The target was a pyocin activator PrtN family protein from Pseudomonas.

Target sequence: MSETLDQLRQEWPTAHPTLAAVRERYFSHLGSDRALIRRINSGTIPLKFHRTGGTRQGTAFVYLRDLAEYLDSIQKQAA

Starting minibinder sequence: MTQEQADAIRDLFGPIRWLIELEARRQLRGLSPAARRRAMRRLGRALDQAWIDLDRALDEAVAASQ

The predicted pose of the binder on its target:
Amino acid sequence: MSETLDQLRQEWPTAHPTLAAVRERYFSHLGSDRALIRRINSGTIPLKFHRTGGTRQGTAFVYLRDLAEYLDSIQKQAA
Amino acid sequence: MTQEQADAIRDLFGPIRWLIELEARRQLRGLSPAARRRAMRRLGRALDQAWIDLDRALDEAVAASQ
């Protein structure tokens, strides 16, 4: 169990916050969800997200486990 | 520096700031709750300034490459 995931669970009221909420918290320099999605799709931000109902029209959200993996990966790169 | 390179660096600041704050909270657990809150606020102000300086420096590096 990573300390990262434990801290995320304390900060977030749900295991799967919306992508919009994740953007506001960790990528507030990006002015739109579209900007963040573009970076995820290109691979420059290796963060997984999903949509409700599994469709393009669904609301984008992120599982905290996947967010923790992303944050942990940044620590490894900094070595 | 290209704009793309500068944006890649910008994209890392928020996550890295969060990780720094996580480690700081761990290292400060020996302080009283009030002292820890004061230390974390001071750190937050320093990180706010670091963002401002980084963002400006990246703009300048991109401009110098034109």

All structures and outcomes were computed, not measured by experiment.

## Mutant 1

Edited by D11N/I16L/R25K, the binder was predicted to bind far less strongly than the starting design. Originally, binder D11 formed a salt bridge with target R39 and a hydrogen bond to H29, binder I16 lay against target I74, and binder R25 paired with target E11. The mutant could not be placed reliably. Losing the charge at position 11 was a plausible cause, but no swap was isolated.

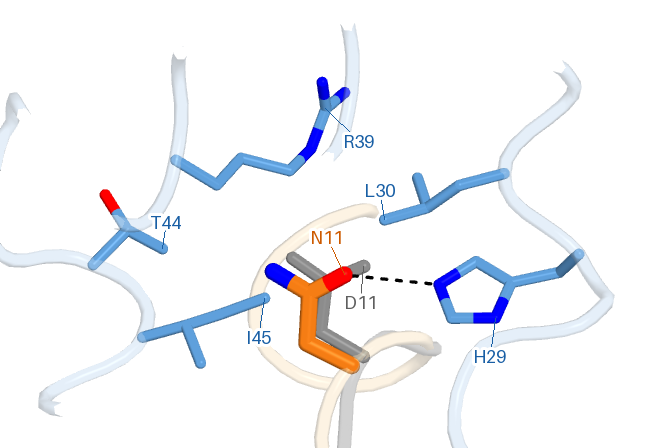
D11N near target H29, R39 and I45, with the old side chain gray, the new one orange and target residues blue. In every panel, a dashed line is a polar contact in that particular model; the description keeps to bonds found in a majority of the models.

## Mutant 2

For I16T/L19N, the result was a large loss in predicted binding relative to the starting design. Binder I16 and L19 had covered target I74, with L19 also reaching L71 and Q75. No dependable complex emerged, perhaps because polar side chains suited this largely hydrophobic patch poorly.

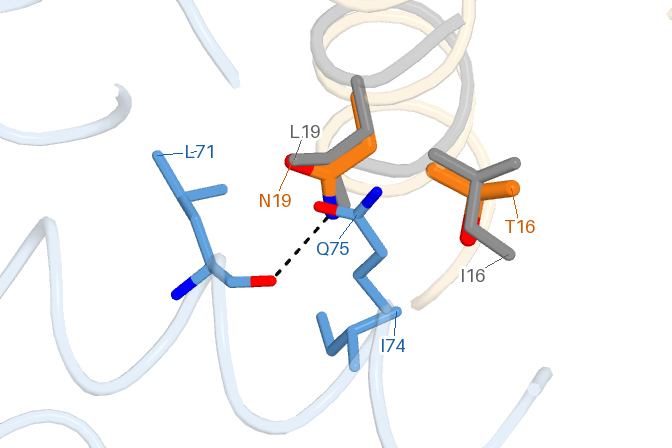
L19N and I16T beside target L71, I74 and Q75.

## Mutant 3

The prediction for L22A/A34R was better binding, and both swaps were carried forward. Binder L22 had rested against target Q7, which alanine only grazed, while position 34 had no lasting contact before or after. Binder W18 also lost its packing against target E11, though their hydrogen bond remained. These contacts did not explain the gain.

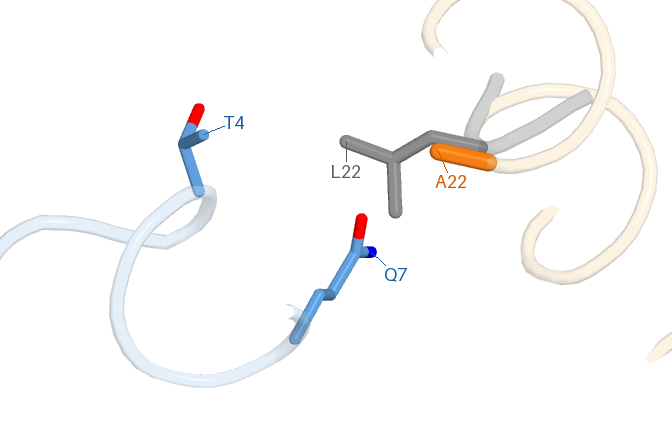
L22A beside target T4 and Q7.

## Mutant 4

Introducing G14N/W18Y/A22E lowered predicted binding far below that of the best design so far. Binder W18 had nestled among target T4, Q7, L8, Y26 and L71, whereas G14 and A22 only brushed the target. The mutant's placement was uncertain. Tyrosine may have filled the tryptophan's site poorly, although asparagine at 14 could also have interfered.

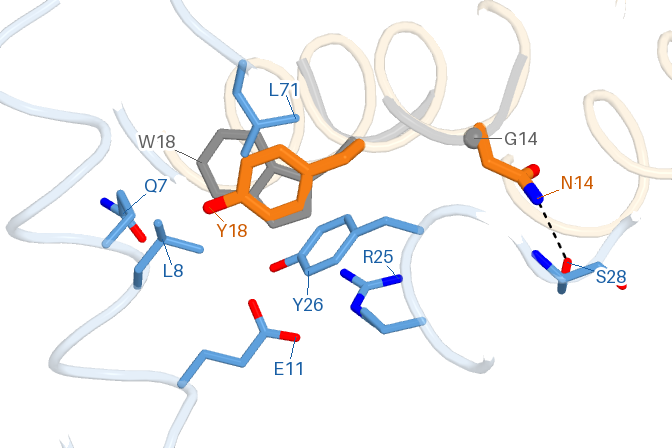
W18Y and G14N with target Q7, L8, E11, Y26 and L71.

## Mutant 5

In the model, D11R/I16V/W18V rendered the binder far less sticky toward the target. No reliable arrangement was found. The earlier contacts suggested two liabilities: arginine put a positive charge where binder D11 had paired with target R39, and valine offered neither the broad ring of binder W18 nor its hydrogen bond.

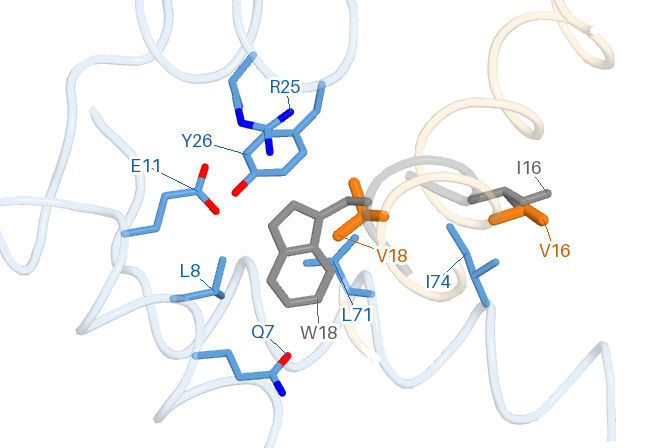
W18V and I16V laid onto the earlier design's pose, near target L8, E11, Y26, L71 and I74.

## Mutant 6

With L12V/A22L, the binder was expected to bind much less strongly. Binder L12 had reached target I74, but the shorter valine made no stable contact. Leucine at 22 regained its packing against target Q7, while binder W18 and R25 recovered their packing and salt bridge, respectively, with target E11. The lost hydrophobic contact may have outweighed these additions, though reversing L22A could also have hurt.

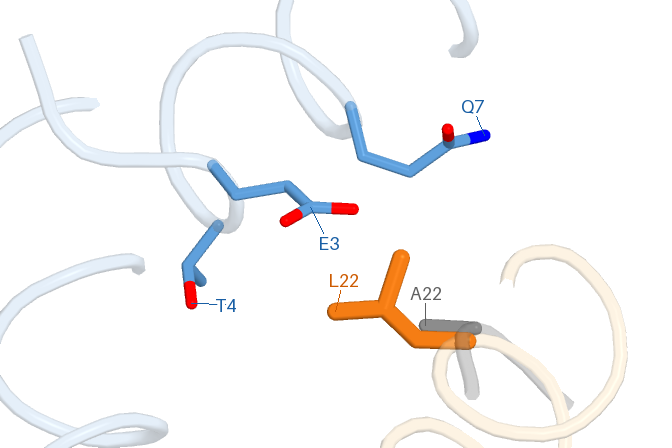
A22L beside target E3, T4 and Q7.

## Mutant 7

Computed binding for D11E/L19Q/E21A showed a large loss relative to the best design so far. The swaps lengthened the acid facing target R39, made the residue against target I74 polar, and removed the charge through which binder E21 had paired with target R25. Any of these could have mattered, and the new contacts could not be established.

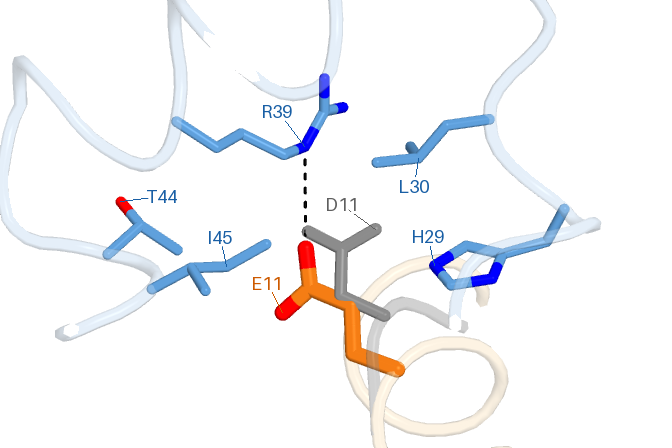
D11E near target H29, R39 and I45.

## Mutant 8

In short, L19V/W51L gave far worse predicted binding. Valine at binder position 19 kept contact with target Q75 but lost I74, and leucine at 51 lost the tryptophan's contact with target H29. Binder R10 now leaned against that histidine, apparently too little to compensate for the smaller hydrophobic side chains.

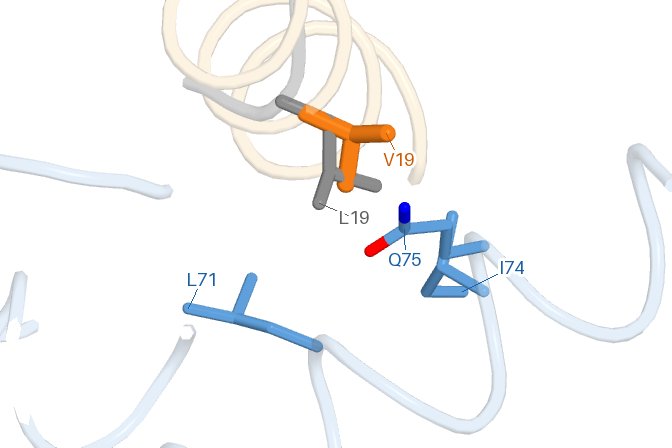
L19V beside target L71, I74 and Q75.

## Mutant 9

Introducing R45A left predicted binding about the same. Neither arginine nor alanine at this position in the binder's second helix engaged the target consistently, which probably explained the tolerance. The swap was not kept.

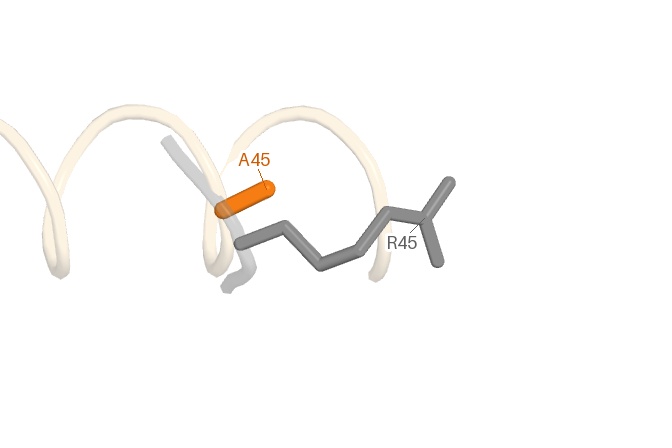
R45A, with no target residue close enough to be drawn.

## Mutant 10

D11G/L12I/E21L made the modelled binder much less sticky. Glycine removed the side chain that had engaged target H29, R39 and I45, isoleucine reshaped the one against target I74, and leucine removed the acid near target R25. With no trustworthy complex, their effects could not be separated, although glycine may also have destabilized the helix.

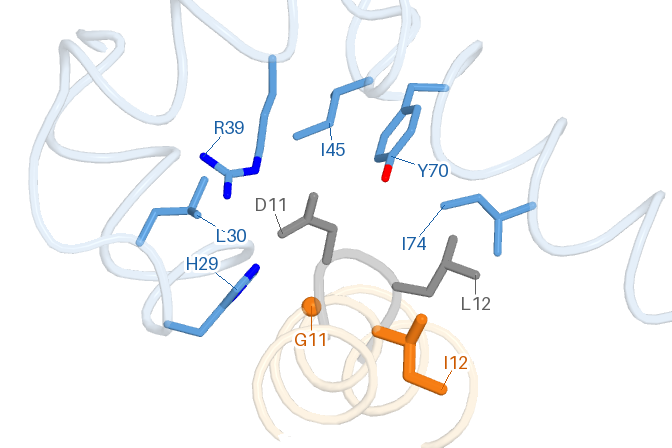
D11G and L12I near target H29, R39, I45, Y70 and I74.

## Mutant 11

Once edited by D11S/P15T/L19I, the binder was predicted to hold the target far less strongly. Binder P15 had fitted against target F27, Y70 and I74, a surface that likely suited its nonpolar ring better than threonine. However, the charge at binder position 11 and the shape at 19 changed too, and the mutant had no convincing placement.

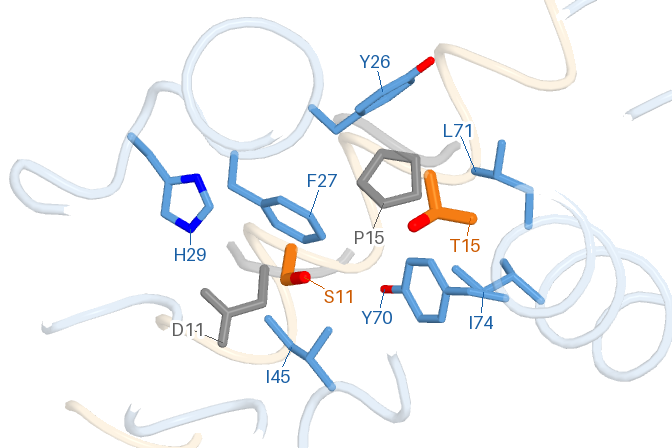
D11S and P15T laid onto the earlier design's pose, near target F27, H29, I45, Y70 and I74.

## Mutant 12

For R10S alone, the result was a large loss in computed binding. Both arginine and serine merely skimmed target H29, and binder D7 even gained a salt bridge with target R39. The contacts did not account for the loss. One possibility was that serine supported the binder's first helix less well.

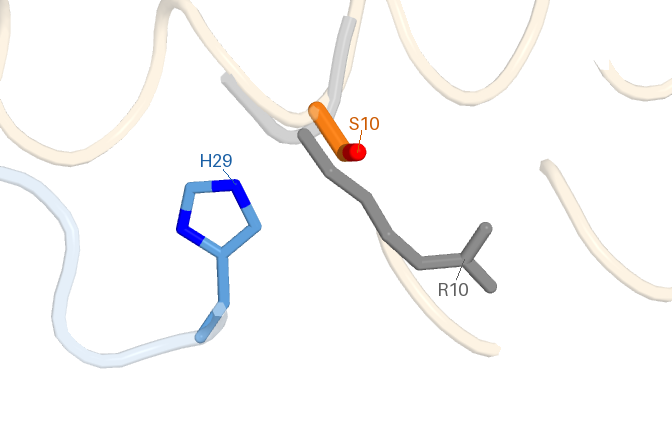
R10S beside target H29.

## Mutant 13

The forecast for P33R/A46V/D59T was better binding, and all three swaps joined the best design so far. They lay in the binder's second helix, without persistent target contacts before or after. Elsewhere, the backbone of binder A22 gained a hydrogen bond to target Q7. This suggested an indirect effect that could not be assigned to any one swap.

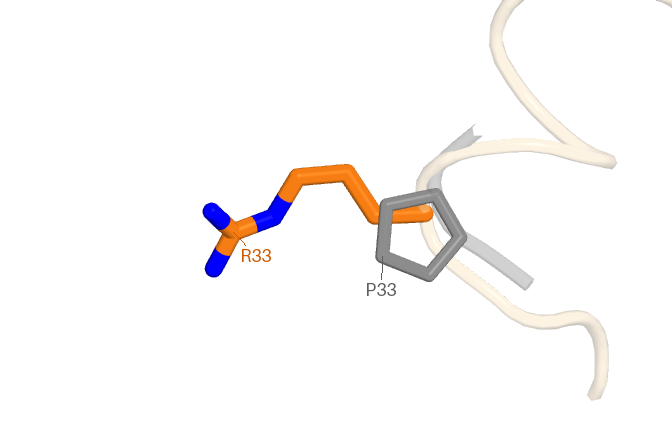
P33R, with no target residue near enough to show.

## Mutant 14

Introducing L31E raised predicted binding, and the swap was carried forward. This binder loop position made no sustained target contact as either residue, so the contacts offered no explanation. Glutamate may simply have suited the loop better than a hydrophobic leucine.

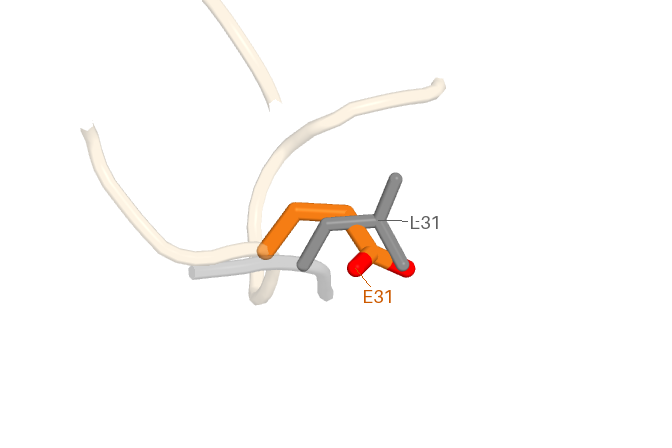
L31E, with no target residue within drawing range.

## Mutant 15

In the model, A22E left the binder about as sticky as the best design so far, and it was not kept. Glutamate lay against target Q7, but the hydrogen bonds to Q7 from the backbone at binder position 22 and from binder R26 disappeared. The exchange appeared roughly even, suggesting that A22E had not been the main problem in mutant 4.

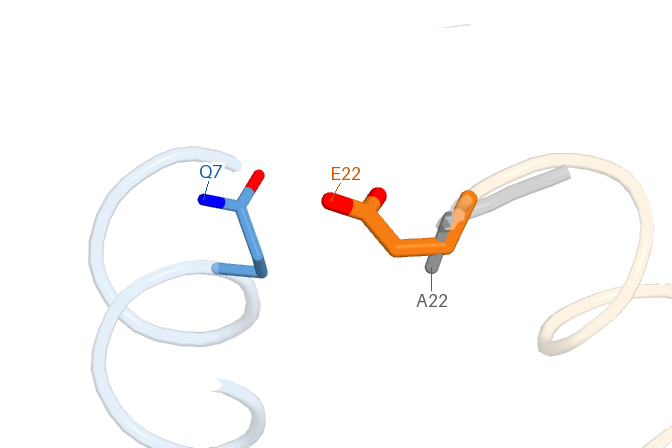
A22E beside target Q7.

## Mutant 16

With A22R, the binder was expected to bind less strongly. Where alanine had offered a backbone hydrogen bond, arginine rested against target Q7 and hydrogen-bonded to T4, Q7 and Q75. However, binder P15 lost contact with target I74, and binder R26 lost its hydrogen bond to target Q7. The new interactions seemingly displaced more useful ones.

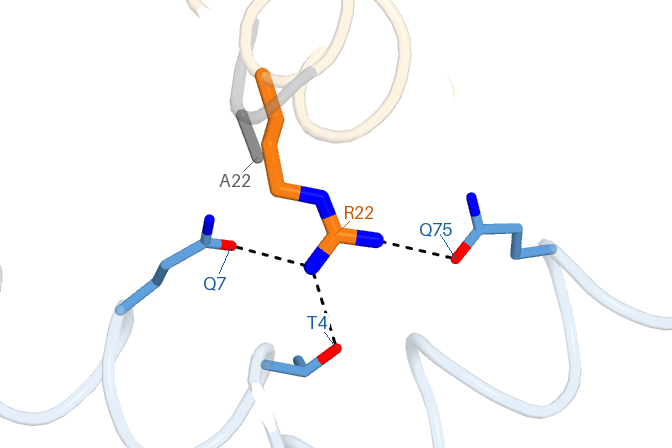
A22R beside target T4, Q7 and Q75.

## Mutant 17

Predicted binding for R10L showed a loss relative to the best design so far. Leucine, like arginine, only grazed target H29, leaving the result unexplained by contacts. Because leucine favors helices, helix stability alone seemed unlikely to explain both losses at binder position 10. Arginine's charge or length may have mattered.

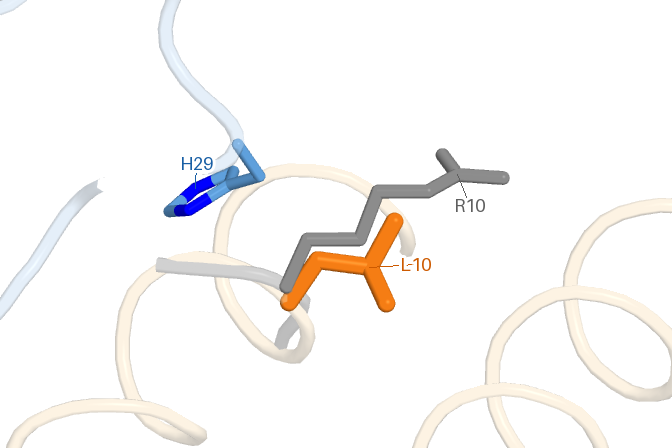
R10L beside target H29.

## Mutant 18

Put briefly, L19A gave far worse predicted binding. Binder L19 had spanned target L71, I74 and Q75, but alanine reached only Q75, and binder L12 also lost target I74. Binder P15 gained contact with target L71, as did binder W18 and R25 with target E11, yet these apparently could not replace leucine's hydrophobic coverage.

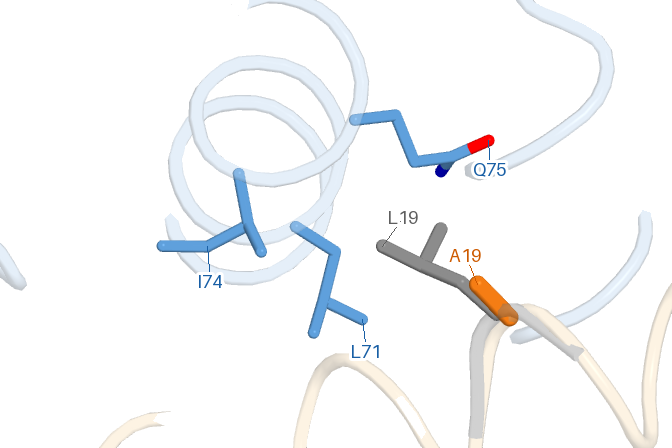
L19A beside target L71, I74 and Q75.

## The final design

The overall best was mutant 14, which carried L22A/L31E/P33R/A34R/A46V/D59T and was predicted to bind far better than the starting design.

Final sequence: MTQEQADAIRDLFGPIRWLIEAEARRQLRGESRRARRRAMRRLGRVLDQAWIDLDRALTEAVAASQ

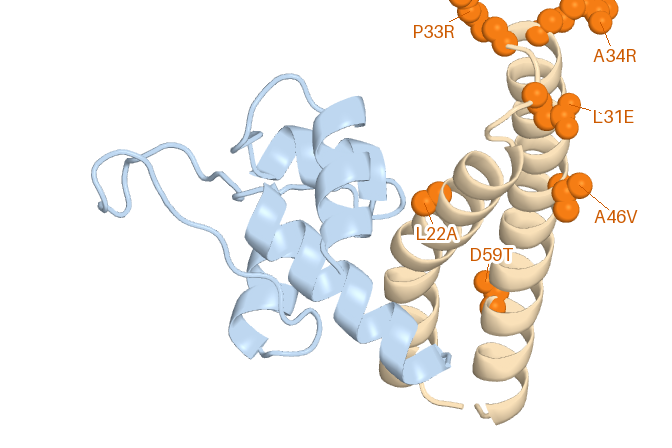
The final complex, with the target pale blue, the binder pale orange and side chains that differ from the start as orange spheres.

Its confidently modelled interface kept the original core, with binder R26 adding a salt bridge to target E3 and a hydrogen bond to Q7. Binder R25 sat near target R25, a potentially repulsive pairing. Of the retained swaps, only L22A was at the interface, so any benefit from the others was probably indirect.

For this target, the predictions favored a first helix presenting nonpolar L12, P15, I16 and L19 to the patch around target I74. They also favored an aspartate at binder position 11 facing target H29 and R39, a tryptophan at 18 that could both pack broadly and hydrogen-bond to target E11, and binder W51 against target H29. Among these, only L19 was tested alone, so support for the rest came from contacts and combined swaps.

At the margins, the predictions favored arginine at binder position 10, and alanine or glutamate over arginine at 22. They argued against shrinking the hydrophobic contact residues or making them polar, against replacing D11, and against adding hydrogen bonds at the expense of packing around target I74.